# Mutating a nanobody against a DUF4145 protein

The target, a DUF4145 domain-containing protein from Pseudomonadaceae: MKLNKMNVARRQLAVAIDIFLSDGDPIAIITLAGAAEEIFGKIALRNNKENSLEFMLRAHKALGGTITEKELIKNANLVRNALKHANDEGDEEIELDEQQEAISMLSRALTNYFKVSIDDAFPLMEKVYEHMHRS

The starting binder, a 119-residue nanobody: QVQLVESGGGLVQPGGSLRLSCAASGFTISDFDTYWVRQAPGKGPEWLSHMDGGDGSTKYTDSVKGRFTISRDNAKNTLYLQMNSLKPDDTAVYYCVALDFFDNKLTYWGQGTQVTVSS

Folding the sequences together gives this model.
């Protein structure tokens, strides 16, 4: 069976959002949204559009930040990558704000998806935004 | 810190025109992807137009293409929506939206401005 990577990313993000809307496990959200963010980000770049990482780099420099591009990318992906790696004994434990990281990765994935299809991304953004700001 | 304030709404006859403004503070509007979105009573939000933060290119949803024009004045840090050939179906609250993931926010929304198209 051949799977289109665009459709894979759509399915990953849809499930991540469903979990978020049900106040489900932030670790699952980070993983699924992180995978979708990467795919949509590469598609955006292929279409000559700035993706979420490129924006972060531009904003960091505009505000007078001094860390290198490599360090910024590493920090932006730190939690997602740490959740995939279990081969180092020194990295048995990770420190994170699970909710904050889940929201950050959902936001990055949606930002990249907007660069791919506003019509598809906008209804998802609305759902996430409303849930984030519920009383 | 970040604030978006819409203005320019009002009551207008069918076929009329309005220009909406969205004054931004706390950030540079030309650095962000920005949108005009509307919400009619009892309906969900509908995106209308988009301006890309990277290259400034614009897109429109089919229902407003040819009638609405998004623009930006960087010196005033202000986004605009020129609305022509207004129809009763355009009656809604209109919002300016900036997409922002930098500070763990998904989007910033203004308070909205009411547009009413009625005879």
């Amino acid at each position: 069976m051949k799977l289109n990577k665009m459709n894979v990313a759509r399915r990953q993000l849809a499930v991540a959002i469903d979990i978020f809307l049900s106040d489900g496990d932030p670790i699952a959200i980070i993983t699924l949204a992180g995978a979708a963010e990467e795919i949509f980000g590469k598609i955006a770049l292929r279409n000559n559009k700035e993706n979420s990482l490129e924006f972060m780099l531009r904003a960091h420099k505009a505000l007078g930040g001094t860390i290198t591009e490599k360090e910024l990318i590493k920090n932006a992906n730190l939690v997602r990558n740490a959740l995939k790696h279990a081969n180092d004994e020194g990295d048995e434990e990770i420190e994170l704000d699970e909710q904050q990281e889940a929201i950050s990765m959902l936001s990055r994935a949606l930002t990249n998806y907007f660069k791919v299809s506003i019509d598809d991304a906008f209804p998802l953004m609305e759902k996430v935004y409303e849930h984030m700001h519920r009383s | 810190q970040v604030q978006l304030v819409e203005s320019g709404g009002g009551l207008v006859q069918p076929g009329g025109s309005l220009r909406l403004s969205c004054a931004a503070s706390g950030f540079t509007i030309s650095d962000f992807d920005t949108y005009w979105v509307r919400q009619a009573p009892g309906k969900g939000p509908e995106w209308l137009s988009h301006m890309d933060g990277g290259d400034g290119s614009t897109k429109y949803t089919d229902s407003v293409k040819g009638r609405f024009t998004i623009s930006r004045d960087n010196a005033k840090n202000t986004l605009y929506l020129q609305m022509n050939s207004l129809k009763p179906d355009d009656t809604a609250v209109y919002y300016c939206v900036a997409l922002d993931f930098f500070d763990n926010k998904l989007t910033y929304w203004g308070q909205g401005t009411q547009v009413t198209v009625s005879s």

The site was a mostly helical face of the target, where hydrophobic residues such as Phe55, Phe114, Ile118 and Met125 lay alongside the positively charged Lys49, Arg58 and Lys115. All structures and binding effects here were computed, not measured.

Residues are numbered sequentially along each chain, not by an antibody scheme. Each step mutated the template, meaning the best design so far.

## Phe32 to Tyr, Ser57 to Thr and Leu106 to Tyr

This variant's predicted affinity was far lower than the template's. The binder's CDR3 residue Leu106 had nestled among the target's Leu110, Met125, Val128 and Met132, while Phe32 touched target Phe55 and Ser57 hydrogen-bonded to target Lys49. No reliable pose emerged, and the three mutations could not be judged separately.

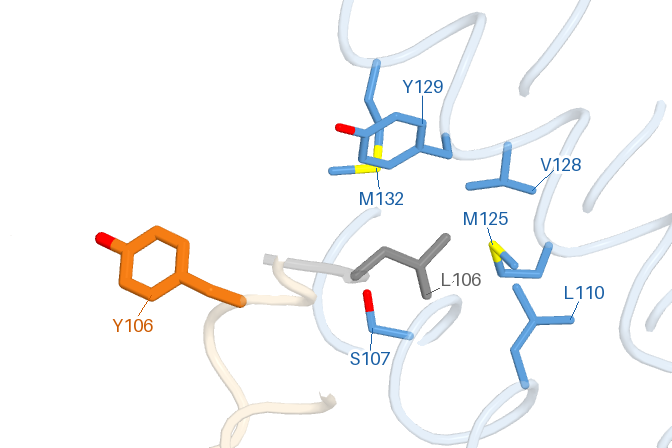
Leu106 to Tyr laid onto the template's pose near target Leu110, Met125 and Met132, with the old side chain gray, the new one orange and target residues blue. These views use one predicted model apiece and draw its polar contacts as dashes; the text counts only contacts that most of the models share.

## Asp52 to Ser

Set against the template, this variant was a much weaker binder in the prediction. Asp52, in the binder's CDR2, had formed a salt bridge with target Lys115. Serine is short and neutral, and losing that charge pairing may explain why no convincing complex remained.

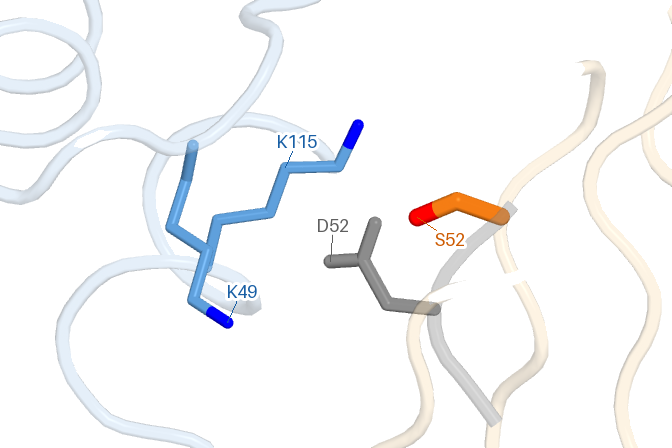
Asp52 to Ser, with target Lys49 and Lys115.

## Tyr35 to Ser, Phe101 to Ser and Leu106 to Ser

Computed affinity sank far below the template's. The binder's Tyr35 had covered target Phe114 and Ile118, Phe101 had lain against target Phe55 and Met56, and Leu106 had filled its hydrophobic pocket. Three small polar replacements probably removed too much nonpolar surface, leaving the pose uncertain.

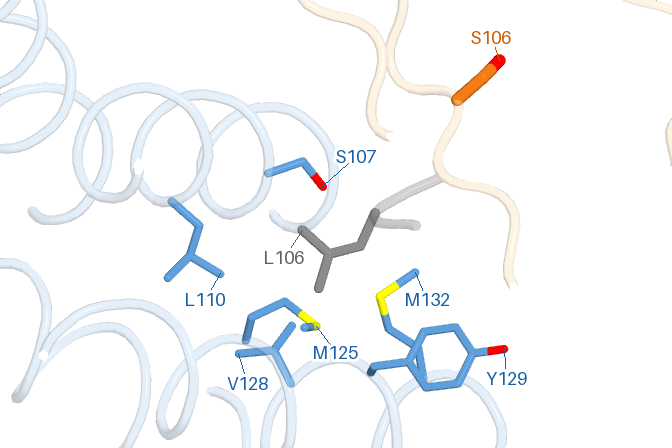
Leu106 to Ser laid onto the template's pose, near target Leu110, Met125 and Val128.

## Phe101 to Tyr

This variant was predicted to bind far less tightly than the template. The binder's CDR3 ring had sat among target Ser52, Phe55, Met56, Ser107, Arg108 and Thr111. Tyrosine adds only a hydroxyl, yet no dependable pose survived, suggesting a snug pocket ill-suited to an extra polar group.

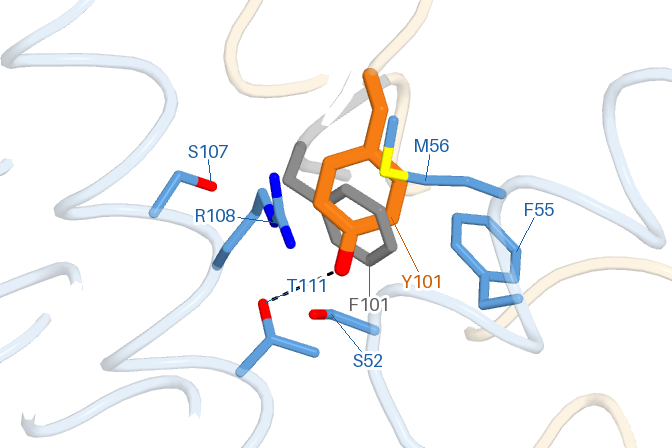
Phe101 to Tyr, with target Phe55, Met56, Arg108 and Thr111.

## Leu99 to His

Introducing histidine sharply lowered the modelled affinity. Leu99, in the binder's CDR3, had rested against target Thr111 and Phe114. The variant could not be placed reliably, perhaps because a polar side chain is costly to bury there.

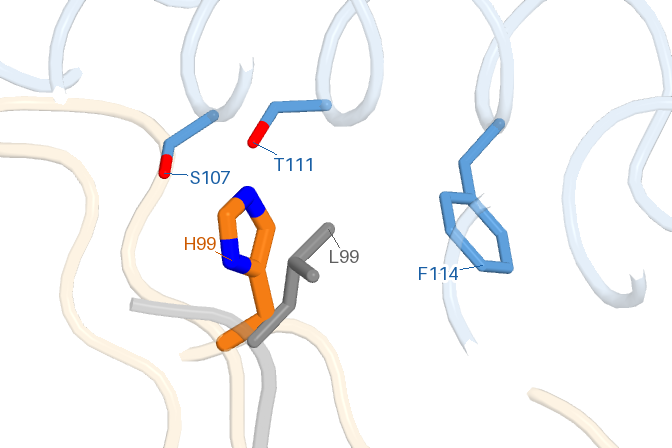
Leu99 to His laid onto the template's pose, beside target Ser107, Thr111 and Phe114.

## Asp33 to Ser

The variant's computed affinity was far lower than the template's. Asp33, in the binder's CDR1, had been the other salt-bridge partner of target Lys115, and without it the pose became uncertain. Together with the Asp52 result, this implied that the lysine needed both carboxylates.

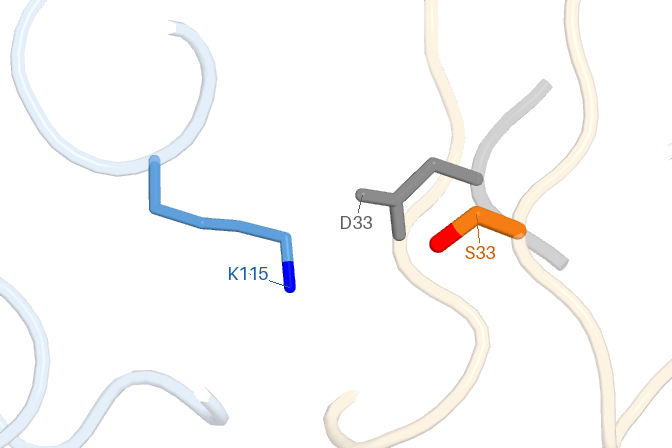
Asp33 to Ser, with target Lys115.

## Asp31 to Gln, Asp100 to Ala and Thr107 to Ser

This variant was a stronger predicted binder and became the template. At the binder's CDR1 position 31, a salt bridge and backbone hydrogen bond to target Arg58 gave way to a glutamine hydrogen bond. In CDR3, position 100 had no lasting contact before or after, and Ser107 only grazed target Met125 and Tyr129, where threonine had packed.

The binder's Leu99 also lost target Thr111, and Asn104 lost target Gln100 and Ser104. These contacts did not explain the gain, and no single mutation could be credited.

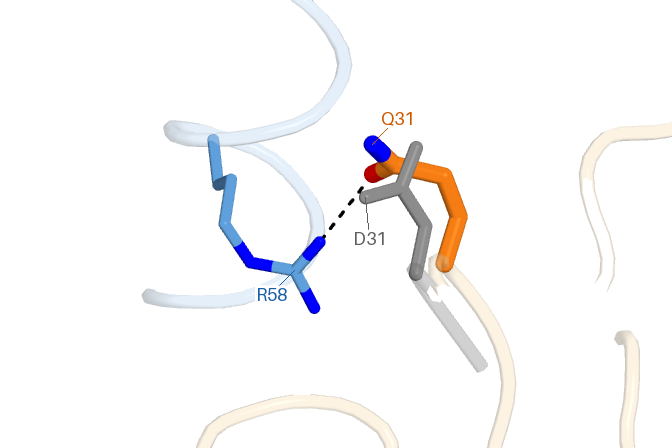
Asp31 to Gln, with target Arg58.

## Phe32 to Tyr, Ser57 to Pro and Leu106 to Phe

Predicted affinity fell far below the new template's, with no trustworthy pose. The binder's Phe32 gained a hydroxyl beside target Phe55, proline could not keep Ser57's hydrogen bond to target Lys49, and phenylalanine may have crowded Leu106's pocket. Any of these might have contributed.

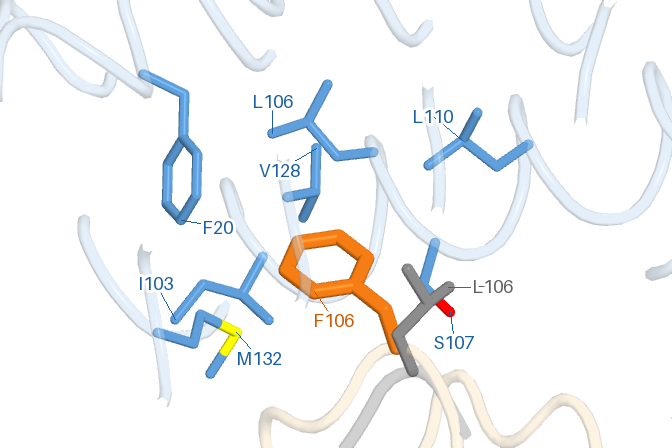
Leu106 to Phe, with target residues including Phe20, Ile103, Leu110, Val128 and Met132.

## Asp52 to Ser, Gly53 to Lys and Leu99 to Gln

The variant was expected to bind much less tightly than the template, and its pose was unresolved. Removing the binder's Asp52 salt bridge had already been costly alone. In addition, lysine brought positive charge where Gly53 had brushed target Arg58, and polar glutamine replaced the leucine against target Phe114.

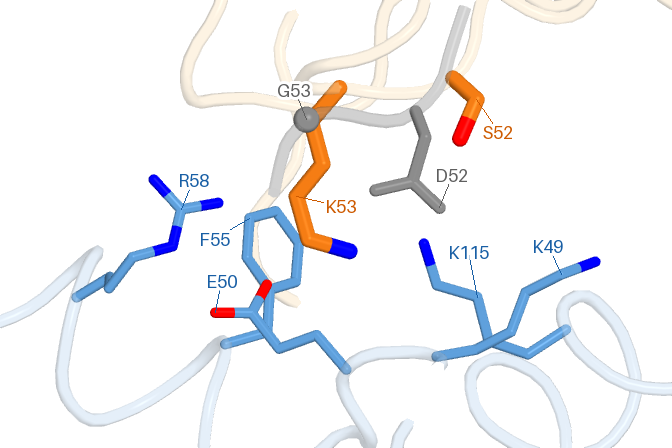
Gly53 to Lys and Asp52 to Ser, with target Lys49, Glu50, Phe55, Arg58 and Lys115.

## Ser107 to Gly

Introducing glycine left the predicted affinity about level, so the template stayed. The binder's faint contact with target Met125 and Tyr129 disappeared, as did that between its Phe101 and target Met56. The serine side chain apparently contributed little.

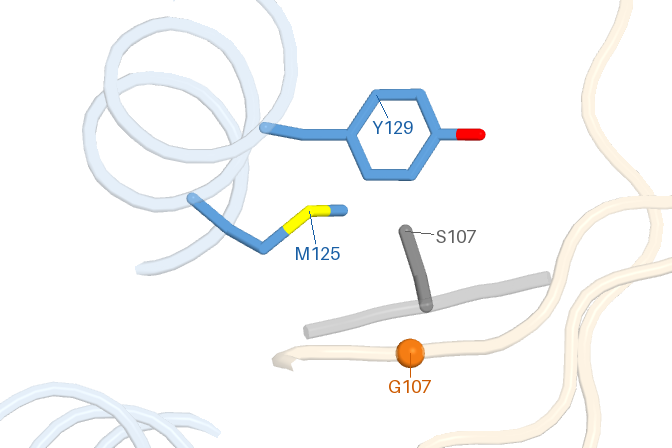
Binder Ser107 to Gly, with target Met125 and Tyr129.

## Asp55 to Glu, Ser57 to Glu and Phe101 to His

Modelled affinity was far lower than the template's, and no clear pose emerged. The binder's Asp55 and Ser57 had both held target Lys49, which glutamates could in principle still do. Histidine in Phe101's pocket was a plausible cause, given the tyrosine result, but was not tested alone.

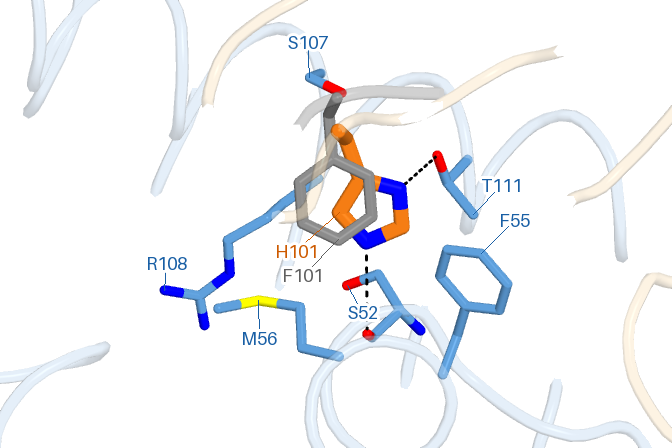
Phe101 to His, with target Phe55, Met56, Arg108 and Thr111.

## Gly56 to Asp

Set against the template, this variant was a stronger computed binder and replaced it. Neither residue at this CDR2 position of the binder made a persistent target contact, so contacts offered no explanation. The added negative charge might have complemented the target's lysines at long range, or the loop's shape might have benefited.

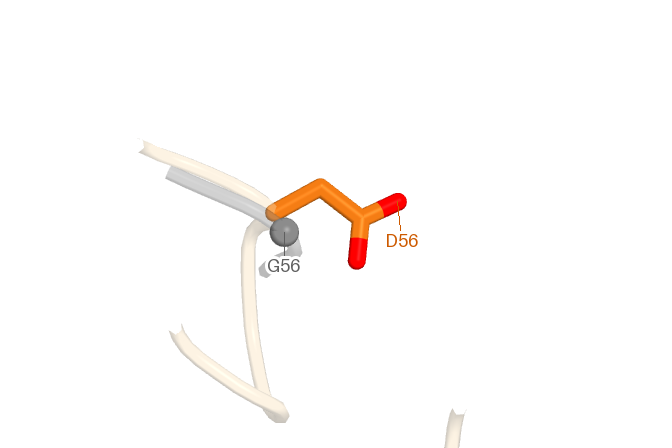
Gly56 to Asp, with no target residue close enough to draw.

## Gln31 to Ile

Predicted affinity rose above the template's, and isoleucine was carried forward. In the template, the binder's Gln31 had leaned on target Arg58, hydrogen-bonding through both side chain and backbone. Isoleucine kept the backbone bond and reached target Ala59, Ala62 and Leu63, while the binder's Asn104 gained contact with target Gln100. Covering that nonpolar patch was probably worth more than the side-chain hydrogen bond.

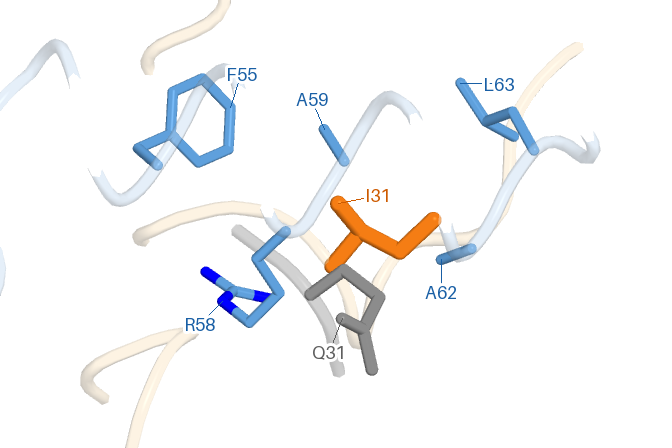
Gln31 to Ile, with target Phe55, Arg58, Ala59, Ala62 and Leu63.

## Asp33 to Phe, Asp52 to Asn and Ser57 to Ile

This variant was predicted to bind far less tightly than the template and had no reliable pose. The binder lost both charges that paired with target Lys115, along with the hydroxyl that bonded to target Lys49. The outcome matched those of removing either aspartate alone.

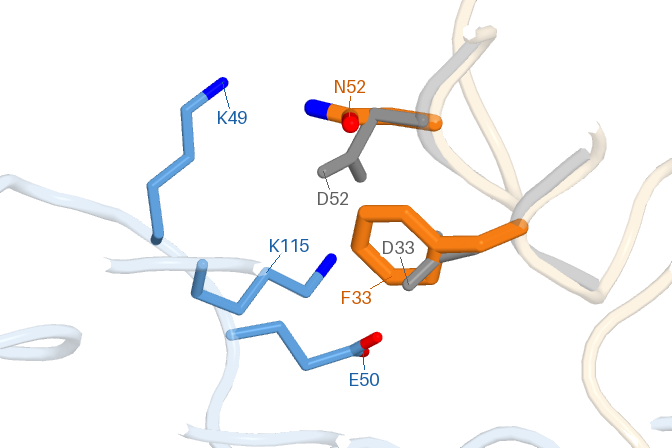
Asp33 to Phe and Asp52 to Asn laid onto the template's pose, near target Lys49, Glu50 and Lys115.

## Leu106 to Tyr

Introducing tyrosine alone lowered the computed affinity, though a pose remained. The ring kept contact with target Ser107, Leu110, Met125 and Met132, gave up Val128, reached Phe114 and hydrogen-bonded to the backbone of Thr111. The binder's Lys59 also lost target Ile118. Despite the new contacts, leucine seemed the better fit.

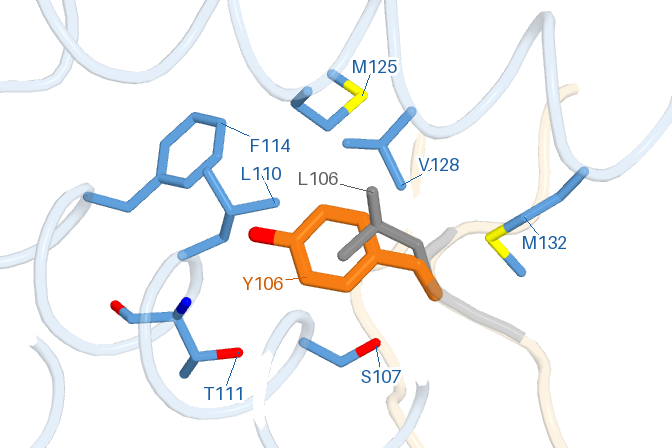
Leu106 to Tyr, with target Leu110, Thr111, Phe114, Met125, Val128 and Met132.

## Phe102 to Met

Predicted affinity was about the same as the template's, and the mutation was not kept. Phe102, in the binder's CDR3, had touched target Phe55 and Ala59, whereas methionine held no consistent contact. Unlike its neighbor Phe101, this ring appeared dispensable.

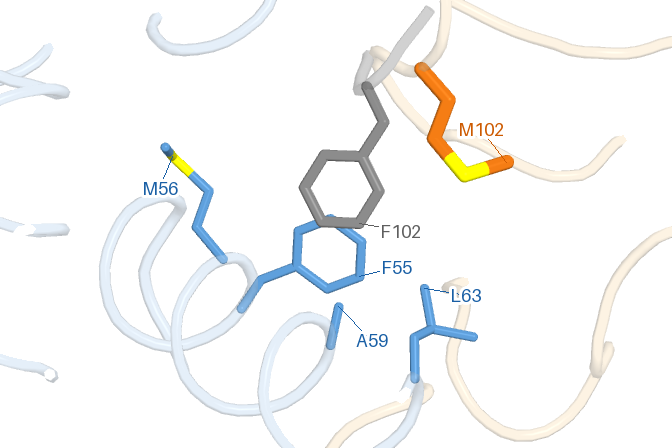
Phe102 to Met, with target Phe55, Met56, Ala59 and Leu63.

## Tyr35 to Glu

This variant was a roughly equivalent binder in the prediction, and the template stood. The binder's CDR1 tyrosine had lain against target Phe114 and Ile118, but glutamate only skimmed those and Phe122. The binder's Asp52 also came near the like-charged target Glu50, and Asn104 lost target Gln100. The contacts did not explain why this cost so little.

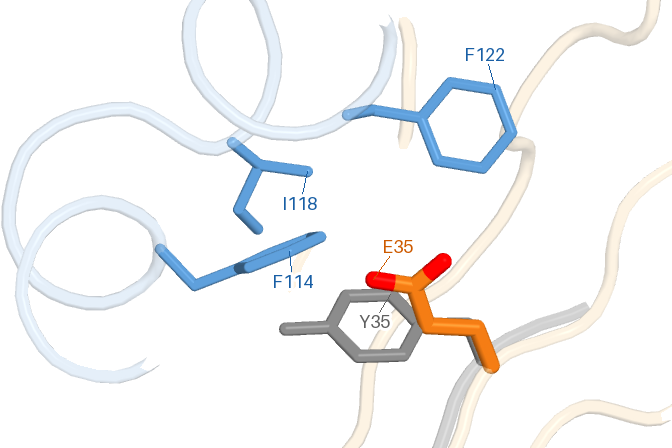
Tyr35 to Glu, with target Phe114, Ile118 and Phe122.

## The best design and what this target wants

The best design overall: QVQLVESGGGLVQPGGSLRLSCAASGFTISIFDTYWVRQAPGKGPEWLSHMDGGDDSTKYTDSVKGRFTISRDNAKNTLYLQMNSLKPDDTAVYYCVALAFFDNKLSYWGQGTQVTVSS

It differed from the start by Asp31 to Ile, Gly56 to Asp, Asp100 to Ala and Thr107 to Ser. Its predicted binding was far better, with a confidently modelled interface.

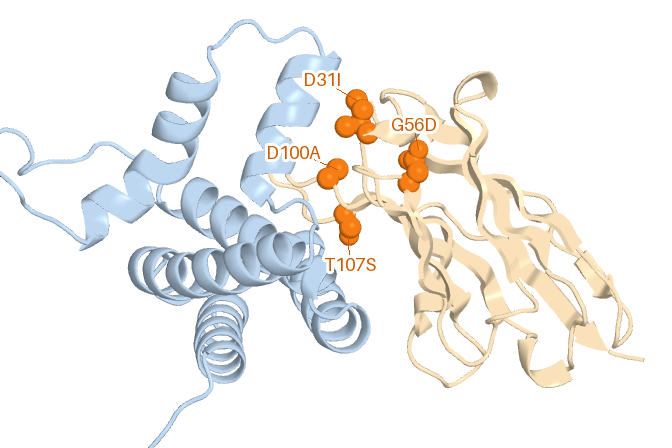
The final complex, with the target pale blue, the binder pale orange and the changed side chains as orange spheres.

The predictions favored a binder with aspartates at both 33 and 52 to pair with target Lys115. They also favored nonpolar CDR3 anchors: Phe101 against target Phe55 and Met56, Leu99 against target Phe114, and Leu106 among target Leu110, Met125 and Val128. Isoleucine suited binder position 31, beside target Ala59, Ala62 and Leu63, and aspartate beat glycine at 56 without a steady contact.

The binder's Asp55 and Ser57 held target Lys49, and its framework residues Val37, Pro45, Trp47 and Trp109 covered target Phe122, but none was tested alone. Binder positions 35, 102 and 107 each tolerated a substitution. The predictions argued against neutralizing either partner of Lys115, adding polarity at 99 or 101, or swapping Leu106 for a bulky ring.